# An antibody Fv at the surface of dCMP deaminase

The target is dCMP deaminase: MKDKFINYYMDVAKRTALLSYAEKLKVGSIIVKEDRIISIGYNGTPSGFDNVAEYVLEDGSLKTKDETIHAEMNAISKLAKSSESGFGAVMFITHSPCIQCSKGIYSSGIKEVYYSQEYRDPSGLKFLEKCGIKVERVL

The starting Fv is: VH: QVQLVQSGAEVKKPGSSVKVSCKASGYTFTSYAIHWVRQAPGQGLEWIGVIDPSNGDTAYNQKFKGRATITADKSTSTAYMELSSLRSEDTAVYYCARTPLRSRGSDGAGIVWGQGTLVTVSS VL: QIQLTQSPSSLSASVGDRVTITCSASSSILYLYWYQQKPGKAPKAWIYKDSNLASGVPSRFSGSGSGTDYTLTISSLQPEDFATYYCQQDYLLPYTFGGGTKVEIK

Predicted complex (target, then binder):
């Protein structure tokens, strides 16, 4: 993929992140195949839940609710509800995936991942590399 | 031959600004990130920030946010770092360094440093 | 931010000695980099992605480690190896360097 399209799709993922109502971290993801965006996702609670992604703890800090779904999993799950397949697709994510989302990325057949910012724990990136998935950071 | 050639040494008064240039040659300028790193006399290395020259996107060390501005001119293959509101503790050698934009899977052959630019801030 | 703690901060050694420098990260990182710097010169890439030698680096140098604990080893110190060595992480912003290890001739 040429650099101008890599930058373009990362910008779309970043714009998608702005749809998130999470206060702790806004994450966006898109899935691209054959020059088309076939899915988008942002972190948030399922349809029918309130738009509050975090608990406020006693010390005033935020903890992500268990029902809050990661952007990557939202994008992948939408493919499962559609006739589109993630096999051989490319994912763009604003933040590096955690280990659980990385398992979903692999299992969906995605071959290539671009991300912008590192997530605290590198275990997801290590897993994707072990799986032979092409993983690249976009500034 | 990959090269990063920086502008010459500067002497500045407190409260002023400095703009250091970093001229790149021997490679595709927009395919690599340019970092700025400084080193105070007798001290270690401190990262200032980075630019992607293809689109102008930047990231900064929060210590310098509001004072440092990193830019790139694709037409001249030159990156710039401007530091404002200079203080005596900003006296340092300022380096530019190139790294691959797509660092996952890249090798160390992509990392190149400029020669450094001494900026002296004194009254 | 991720703090990198290098040990020792300086050492004196003789030509032929085995030298080990450590770099400890405050939290897990993906890759560690090493730079060599001689007085009055810009740093040079020395070891990238934990253990890979940069072009032109002698095979007496090696890097190892993962997660938080990393080492640079010189199997038989040579006169040209007297320098300051810095570790660096590029995993979380801001990118950070270790405090450096100055290797001096005894």
């Amino acid at each position: 993929m040429k650099d101008k399209f890599i930058n373009y799709y990362m910008d779309v993922a970043k714009r998608t992140a702005l749809l998130s109502y999470a206060e702790k971290l806004k994450v966006g993801s898109i899935i691209v195949k054959e020059d088309r965006i076939i899915s988008i996702g942002y972190n948030g609670t399922p349809s029918g839940f309130d738009n509050v992604a975090e608990y406020v703890l006693e010390d005033g800090s935020l903890k992500t609710k268990d029902e809050t779904i990661h952007a990557e999993m939202n994008a992948i799950s939408k493919l499962a509800k559609s006739s589109e397949s993630g096999f051989g697709a490319v994912m763009f994510i604003t933040h590096s995936p955690c280990i659980q989302c990385s398992k979903g990325i692999y299992s969906s057949g995605i071959k290539e991942v671009y991300y912008s910012q590192e997530y605290r724990d590198p275990s997801g990136l290590k897993f994707l590399e072990k799986c032979g998935i092409k993983v690249e950071r976009v500034l | 031959q990959v090269q990063l050639v920086q502008s010459g040494a500067e002497v500045k008064k407190p409260g002023s600004s400095v703009k250091v240039s970093c001229k790149a040659s021997g490679y595709t300028f927009t395919s690599y990130a340019i970092h700025w790193v400084r080193q105070a006399p007798g001290q270690g290395l401190e990262w200032i920030g980075v630019i992607d020259p293809s689109n102008g996107d930047t990231a900064y060390n929060q210590k310098f946010k509001g004072r440092a501005t990193i830019t790139a001119d694709k037409s001249t293959s030159t990156a710039y770092m401007e530091l404002s509101s200079l203080r005596s503790e900003d006296t340092a050698v300022y380096y530019c360094a190139r790294t691959p934009l797509r660092s996952r899977g890249s090798d160390g052959a992509g990392i190149v440093w400029g020669q450094g630019t001494l900026v002296t801030v004194s009254s | 931010q991720i703090q990198l703690t290098q040990s020792p901060s300086s050492l004196s050694a003789s030509v032929g000695d085995r030298v080990t420098i450590t770099c400890s990260a405050s939290s897990s990182i993906l890759y560690l980099y090493w730079y060599q710097q001689k007085p009055g010169k810009a740093p040079k890439a020395w070891i990238y992605k934990d253990s890979n030698l940069a072009s032109g680096v002698p095979s007496r140098f090696s890097g190892s480690g993962s997660g938080t604990d990393y080492t640079l080893t010189i199997s038989s110190l040579q006169p040209e190896d007297f320098a300051t060595y810095y570790c660096q992480q590029d995993y979380l912003l801001p990118y950070t360097f270790g405090g450096g290890t100055k290797v001096e001739i005894k």

The site includes helical residues Asp3, Asn7, Lys126 and Glu129, a loop from Glu118 to Pro122, and a strand running through Glu136 and Arg137 toward Leu139. Binder residues are marked HC (heavy chain) or LC (light chain), and unmarked residues belong to the target. Numbering is sequential along each chain.

All structures and binding outcomes here are computed, not measured. Each design is built on and compared with the best so far, called the incumbent.

## LC CDR3 at the target's loop and strand

Q: LC Tyr91 rests against Glu118 and Pro122 and hydrogen-bonds to the Asp121 backbone. Does LC Tyr91Lys compromise predicted binding?

A: Yes, severely. No reliable bound arrangement emerges. A flexible lysine probably cannot replace a ring that both covers the loop and holds a hydroxyl against its backbone.

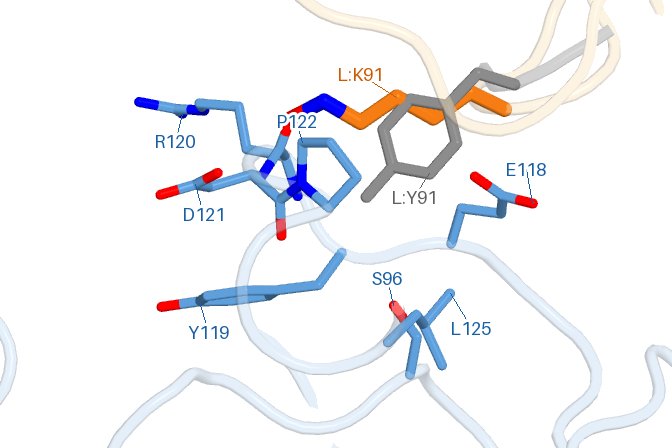
LC Tyr91Lys beside Glu118, Asp121 and Pro122, with the old side chain gray, the new one orange and target residues blue. Throughout, dashed lines are the polar contacts of just the one model drawn; a bond that most other predictions lack is treated as absent in the text.

Q: LC Asp90 makes a backbone hydrogen bond with Arg137. Is the LC Asp90Asn variant predicted to bind less well than the incumbent?

A: No, about as well, and the incumbent stays. The asparagine only grazes Glu118 and Arg137, which suggests that neither the charge nor that bond is decisive here.

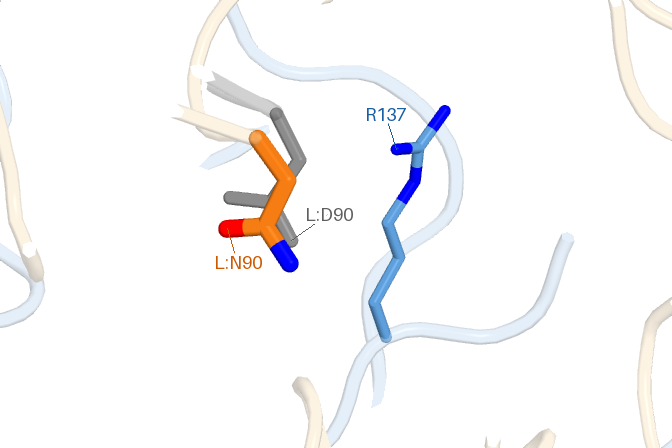
LC Asp90Asn beside Arg137.

## The HC loops along the helix and strand

Q: HC Ser54 only brushes Asn7. Would HC Ser54Thr hurt the binder's modelled grip?

A: No, it would improve it, and this design becomes the incumbent. Threonine touches Asn7 just as lightly, so the contacts do not explain the gain.

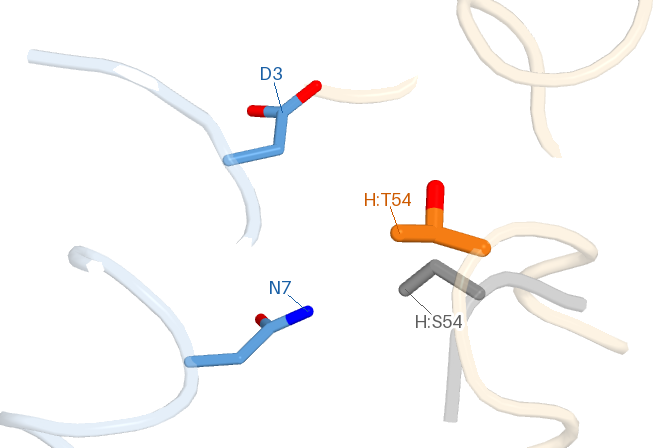
HC Ser54Thr near Asp3 and Asn7.

Q: HC Arg102 forms a salt bridge with Asp3 and lies against Glu136, while LC Ser28 touches Pro122. How does predicted affinity respond to HC Arg102His with LC Ser28Trp?

A: It falls sharply, and the Fv cannot be placed with confidence. Shorter, mostly neutral histidine may forfeit the salt bridge, or tryptophan may crowd Pro122. The two effects cannot be separated.

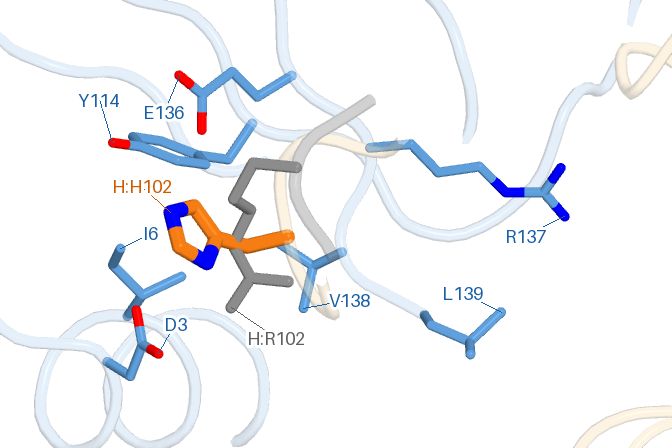
HC Arg102His among Asp3, Ile6 and Glu136.

Q: HC Arg104 hydrogen-bonds to Tyr115, pairs with Glu118 and sits against the like-charged Arg137. With HC Arg104Asn, would the binder be expected to hold on more firmly?

A: No, less firmly. Asparagine keeps the Tyr115 bond and meets Glu136 through packing and a backbone hydrogen bond, while LC Ile29 gains a backbone bond with Lys126. Losing arginine's reach and charge apparently outweighs these additions and any relief from repulsion.

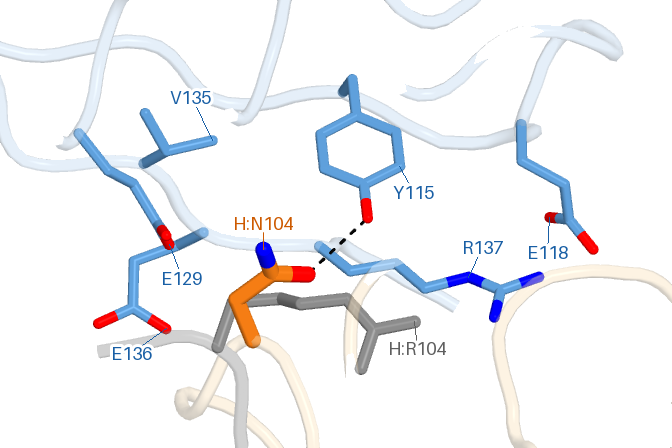
HC Arg104Asn near Tyr115, Glu118, Glu136 and Arg137.

## Polar contacts at Glu118 and Asn7

Q: LC Leu92 leans on Glu118. Does LC Leu92Ser compromise predicted binding?

A: No, it strengthens it, and the change is kept. Serine still touches Glu118 and adds a hydrogen bond, plausibly suiting a carboxylate better than a greasy side chain does.

Other contacts shift too. Backbone bonds form between LC Ile29 and Lys126 and between LC Tyr91 and Arg137, and LC Tyr31 settles against Glu129. HC Asp52 leaves Leu139, and HC Arg104 loses its Arg137 packing and its Glu118 salt bridge, so that bridge seems dispensable here.

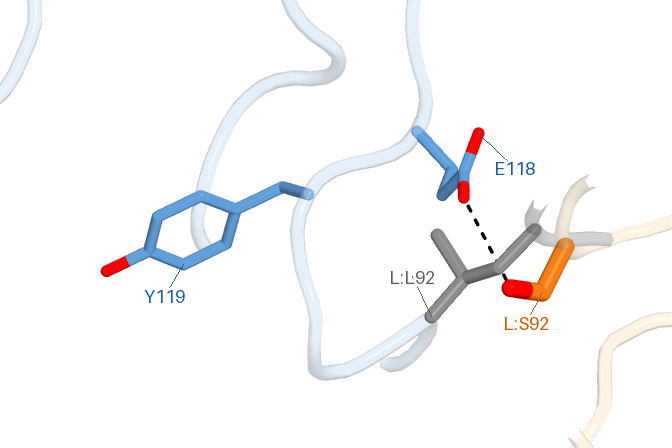
LC Leu92Ser beside Glu118 and Tyr119.

Q: HC Asp52 hydrogen-bonds to Asn7. Is the HC Asp52Leu variant predicted to bind less well than the incumbent?

A: Yes, far less well. Leucine lies against Leu139 instead, while HC Val50 loses its contact with Leu139 and LC Leu30 parts from Lys126. Removing the polar group seems to shift how both chains sit.

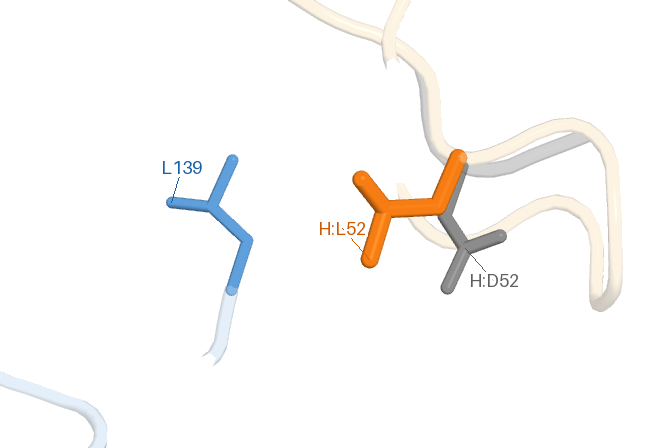
HC Asp52Leu beside Leu139, with the old binder laid onto the new pose.

Q: LC Ile29 shares a backbone hydrogen bond with Lys126. Would LC Ile29Arg hurt the modelled grip?

A: Yes, it would weaken it greatly. The backbone bond survives, but LC Ser92 loses its hydrogen bond to Glu118. Isoleucine may brace the LC loops from within, a job that suits a long, charged side chain poorly.

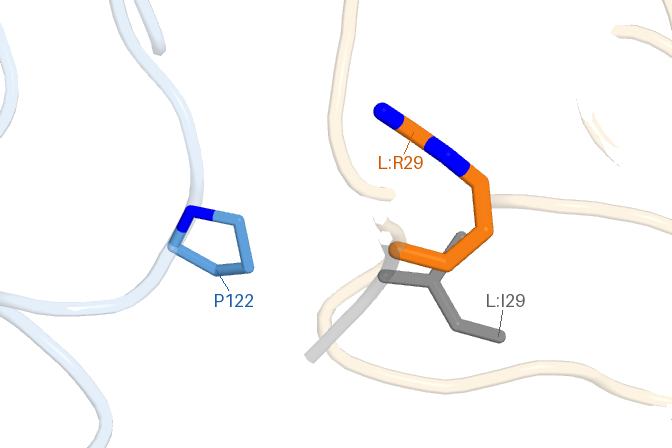
LC Ile29Arg near Pro122.

Q: The incumbent still has HC Asp52 bonded to Asn7. What happens to predicted affinity with HC Asp52Thr?

A: It drops steeply, leaving no trustworthy model of the complex. Since both leucine and polar threonine fare badly, aspartate's particular shape or charge probably matters.

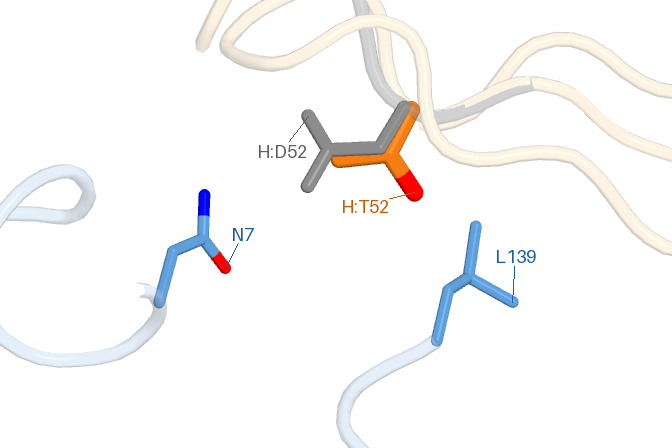
HC Asp52Thr near Asn7 and Leu139, with the variant laid onto the earlier design's pose.

## LC CDR1 on the Lys126 helix

Q: LC Leu30 nestles against Leu125 and Lys126. With LC Leu30Tyr, would the binder be expected to hold on more firmly?

A: Yes, more firmly, and this design takes over as incumbent. Tyrosine keeps both contacts, extends to Pro122 and Glu129, hydrogen-bonds to Glu129 and makes a backbone bond with Lys126. LC Tyr91 also gains a hydrogen bond to Ser96. A broad ring with a polar tip likely suits this partly greasy, partly charged patch.

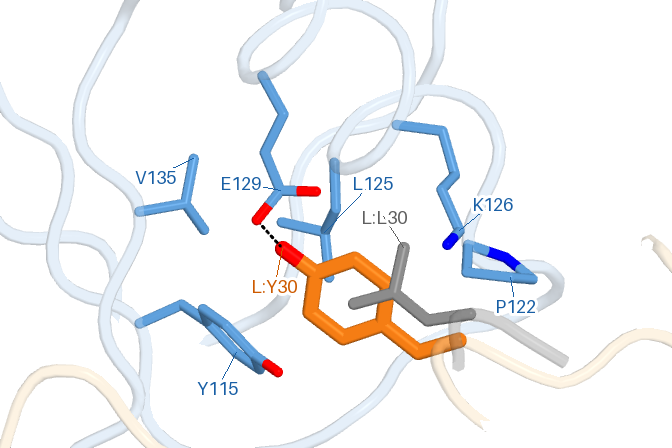
LC Leu30Tyr among Pro122, Leu125, Lys126 and Glu129.

## Around the target's charged side chains and Leu139

Q: HC Leu101 skims Asp3 and Arg137, and LC Asp90 has its backbone bond with Arg137. Does HC Leu101Ile with LC Asp90Arg compromise predicted binding?

A: Yes, it does. Both new residues make only glancing contact with Arg137. Neutral asparagine is tolerated at LC position 90 without the bond, so repulsion between arginines is a plausible cause, though the HC change may contribute.

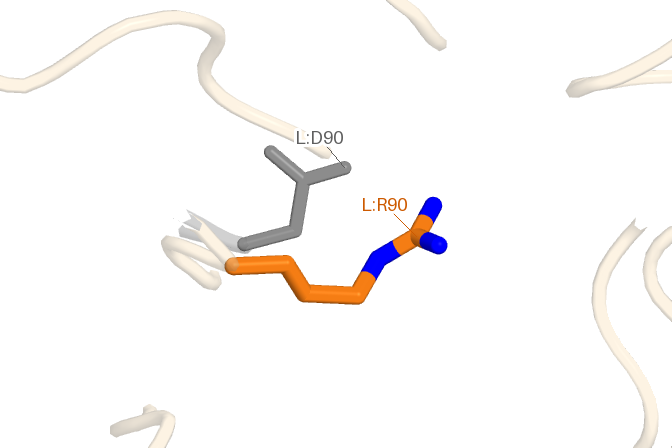
LC Asp90Arg, with no target residue close enough to be drawn.

Q: HC Thr54 now hydrogen-bonds to Asn7, and LC Asp50 forms a salt bridge with Lys126. Is a variant with HC Thr54Arg and LC Asp50Lys predicted to bind less well than the incumbent?

A: Yes, much less well, with no dependable docking. The new lysine could repel Lys126, and arginine may be too long for the space by Asn7. Either change could be responsible.

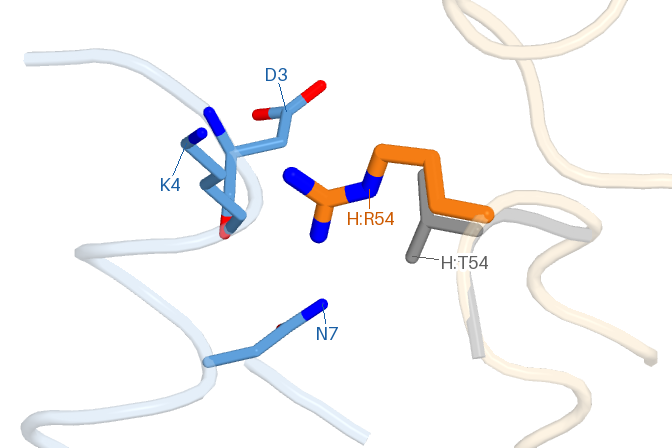
HC Thr54Arg near Asp3, Lys4 and Asn7, with the variant laid onto the earlier design's pose.

Q: LC Tyr31 hydrogen-bonds to Glu129, while LC Ser92 touches and hydrogen-bonds to Glu118. Would LC Tyr31Asn with LC Ser92Lys hurt the modelled grip?

A: Yes, badly, and the binder's position becomes uncertain. Asparagine may fall short of Glu129, and lysine may not fit where serine does, despite its favorable charge. Neither change is tested alone.

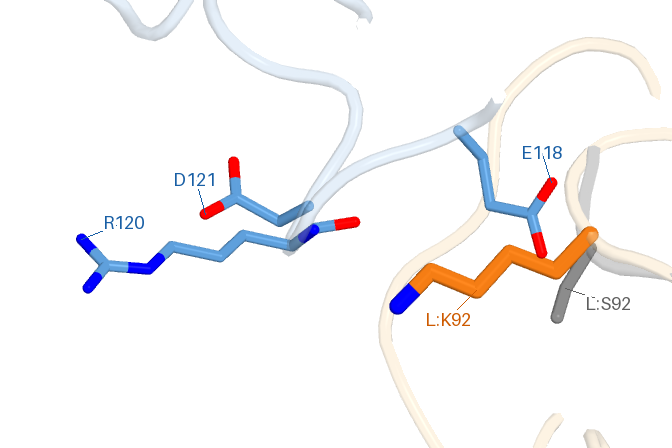
LC Ser92Lys near Glu118, Arg120 and Asp121, with the variant laid onto the earlier design's pose.

Q: HC Ile51 makes faint contact with Leu139, as LC Tyr95 does with Arg137. How does predicted affinity respond to HC Ile51Val with LC Tyr95Ala?

A: It rises, and both changes are kept. Valine still just reaches Leu139, and alanine has no lasting target contact. HC Asp52 regains its packing against Leu139, while HC Arg102 loses a hydrogen bond to Asn7. Smaller side chains may let the loops settle, but the contacts offer little explanation, and neither change can take sole credit.

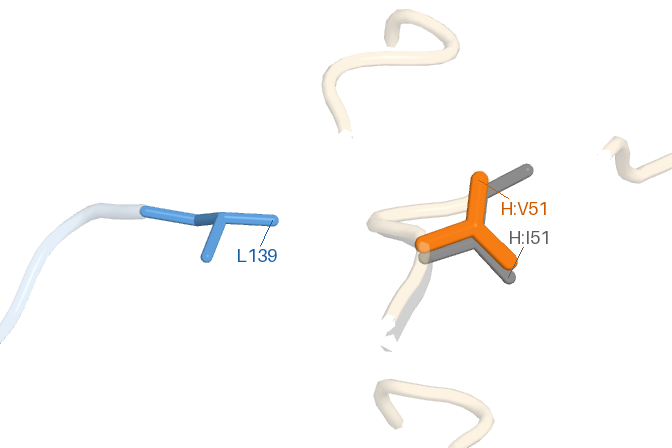
HC Ile51Val beside Leu139.

## The whole interface

The best design carries HC Ile51Val, HC Ser54Thr, LC Leu30Tyr, LC Leu92Ser and LC Tyr95Ala. It is predicted to bind far better than the starting Fv, with a confidently modelled interface.

Its sequence is: VH: QVQLVQSGAEVKKPGSSVKVSCKASGYTFTSYAIHWVRQAPGQGLEWIGVVDPTNGDTAYNQKFKGRATITADKSTSTAYMELSSLRSEDTAVYYCARTPLRSRGSDGAGIVWGQGTLVTVSS VL: QIQLTQSPSSLSASVGDRVTITCSASSSIYYLYWYQQKPGKAPKAWIYKDSNLASGVPSRFSGSGSGTDYTLTISSLQPEDFATYYCQQDYSLPATFGGGTKVEIK

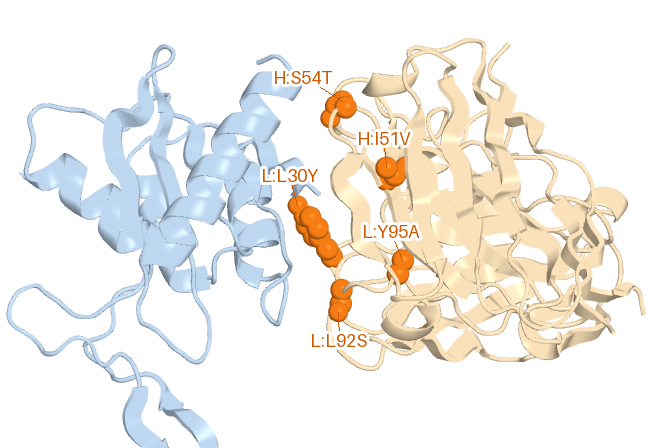
The final complex, with the target pale blue, the binder pale orange and side chains that differ from the start as orange spheres.

The predictions favor tyrosines over the target's loop and adjoining helix. LC Tyr91 covers the loop and bonds to its backbone, LC Tyr30 spans Pro122 to Glu129, and LC Tyr31 also bonds to Glu129. Beside Glu118, they favor the small hydroxyl side chain of LC Ser92.

On the HC side, they favor threonine at position 54 by Asp3 and Asn7, and keeping HC Arg102 paired with Asp3. HC Val50 and HC Asp52 cover Leu139, and that aspartate is preferred to leucine or threonine even though the final model lacks its Asn7 bond. The smaller HC Val51 and LC Ala95 are supported only as a pair.

The predictions argue against swapping HC Arg104 for asparagine and against adding long, positive side chains merely because the site has acidic residues. Every design that introduces lysine or arginine loses predicted affinity, although only LC Tyr91Lys and LC Ile29Arg test such a change alone.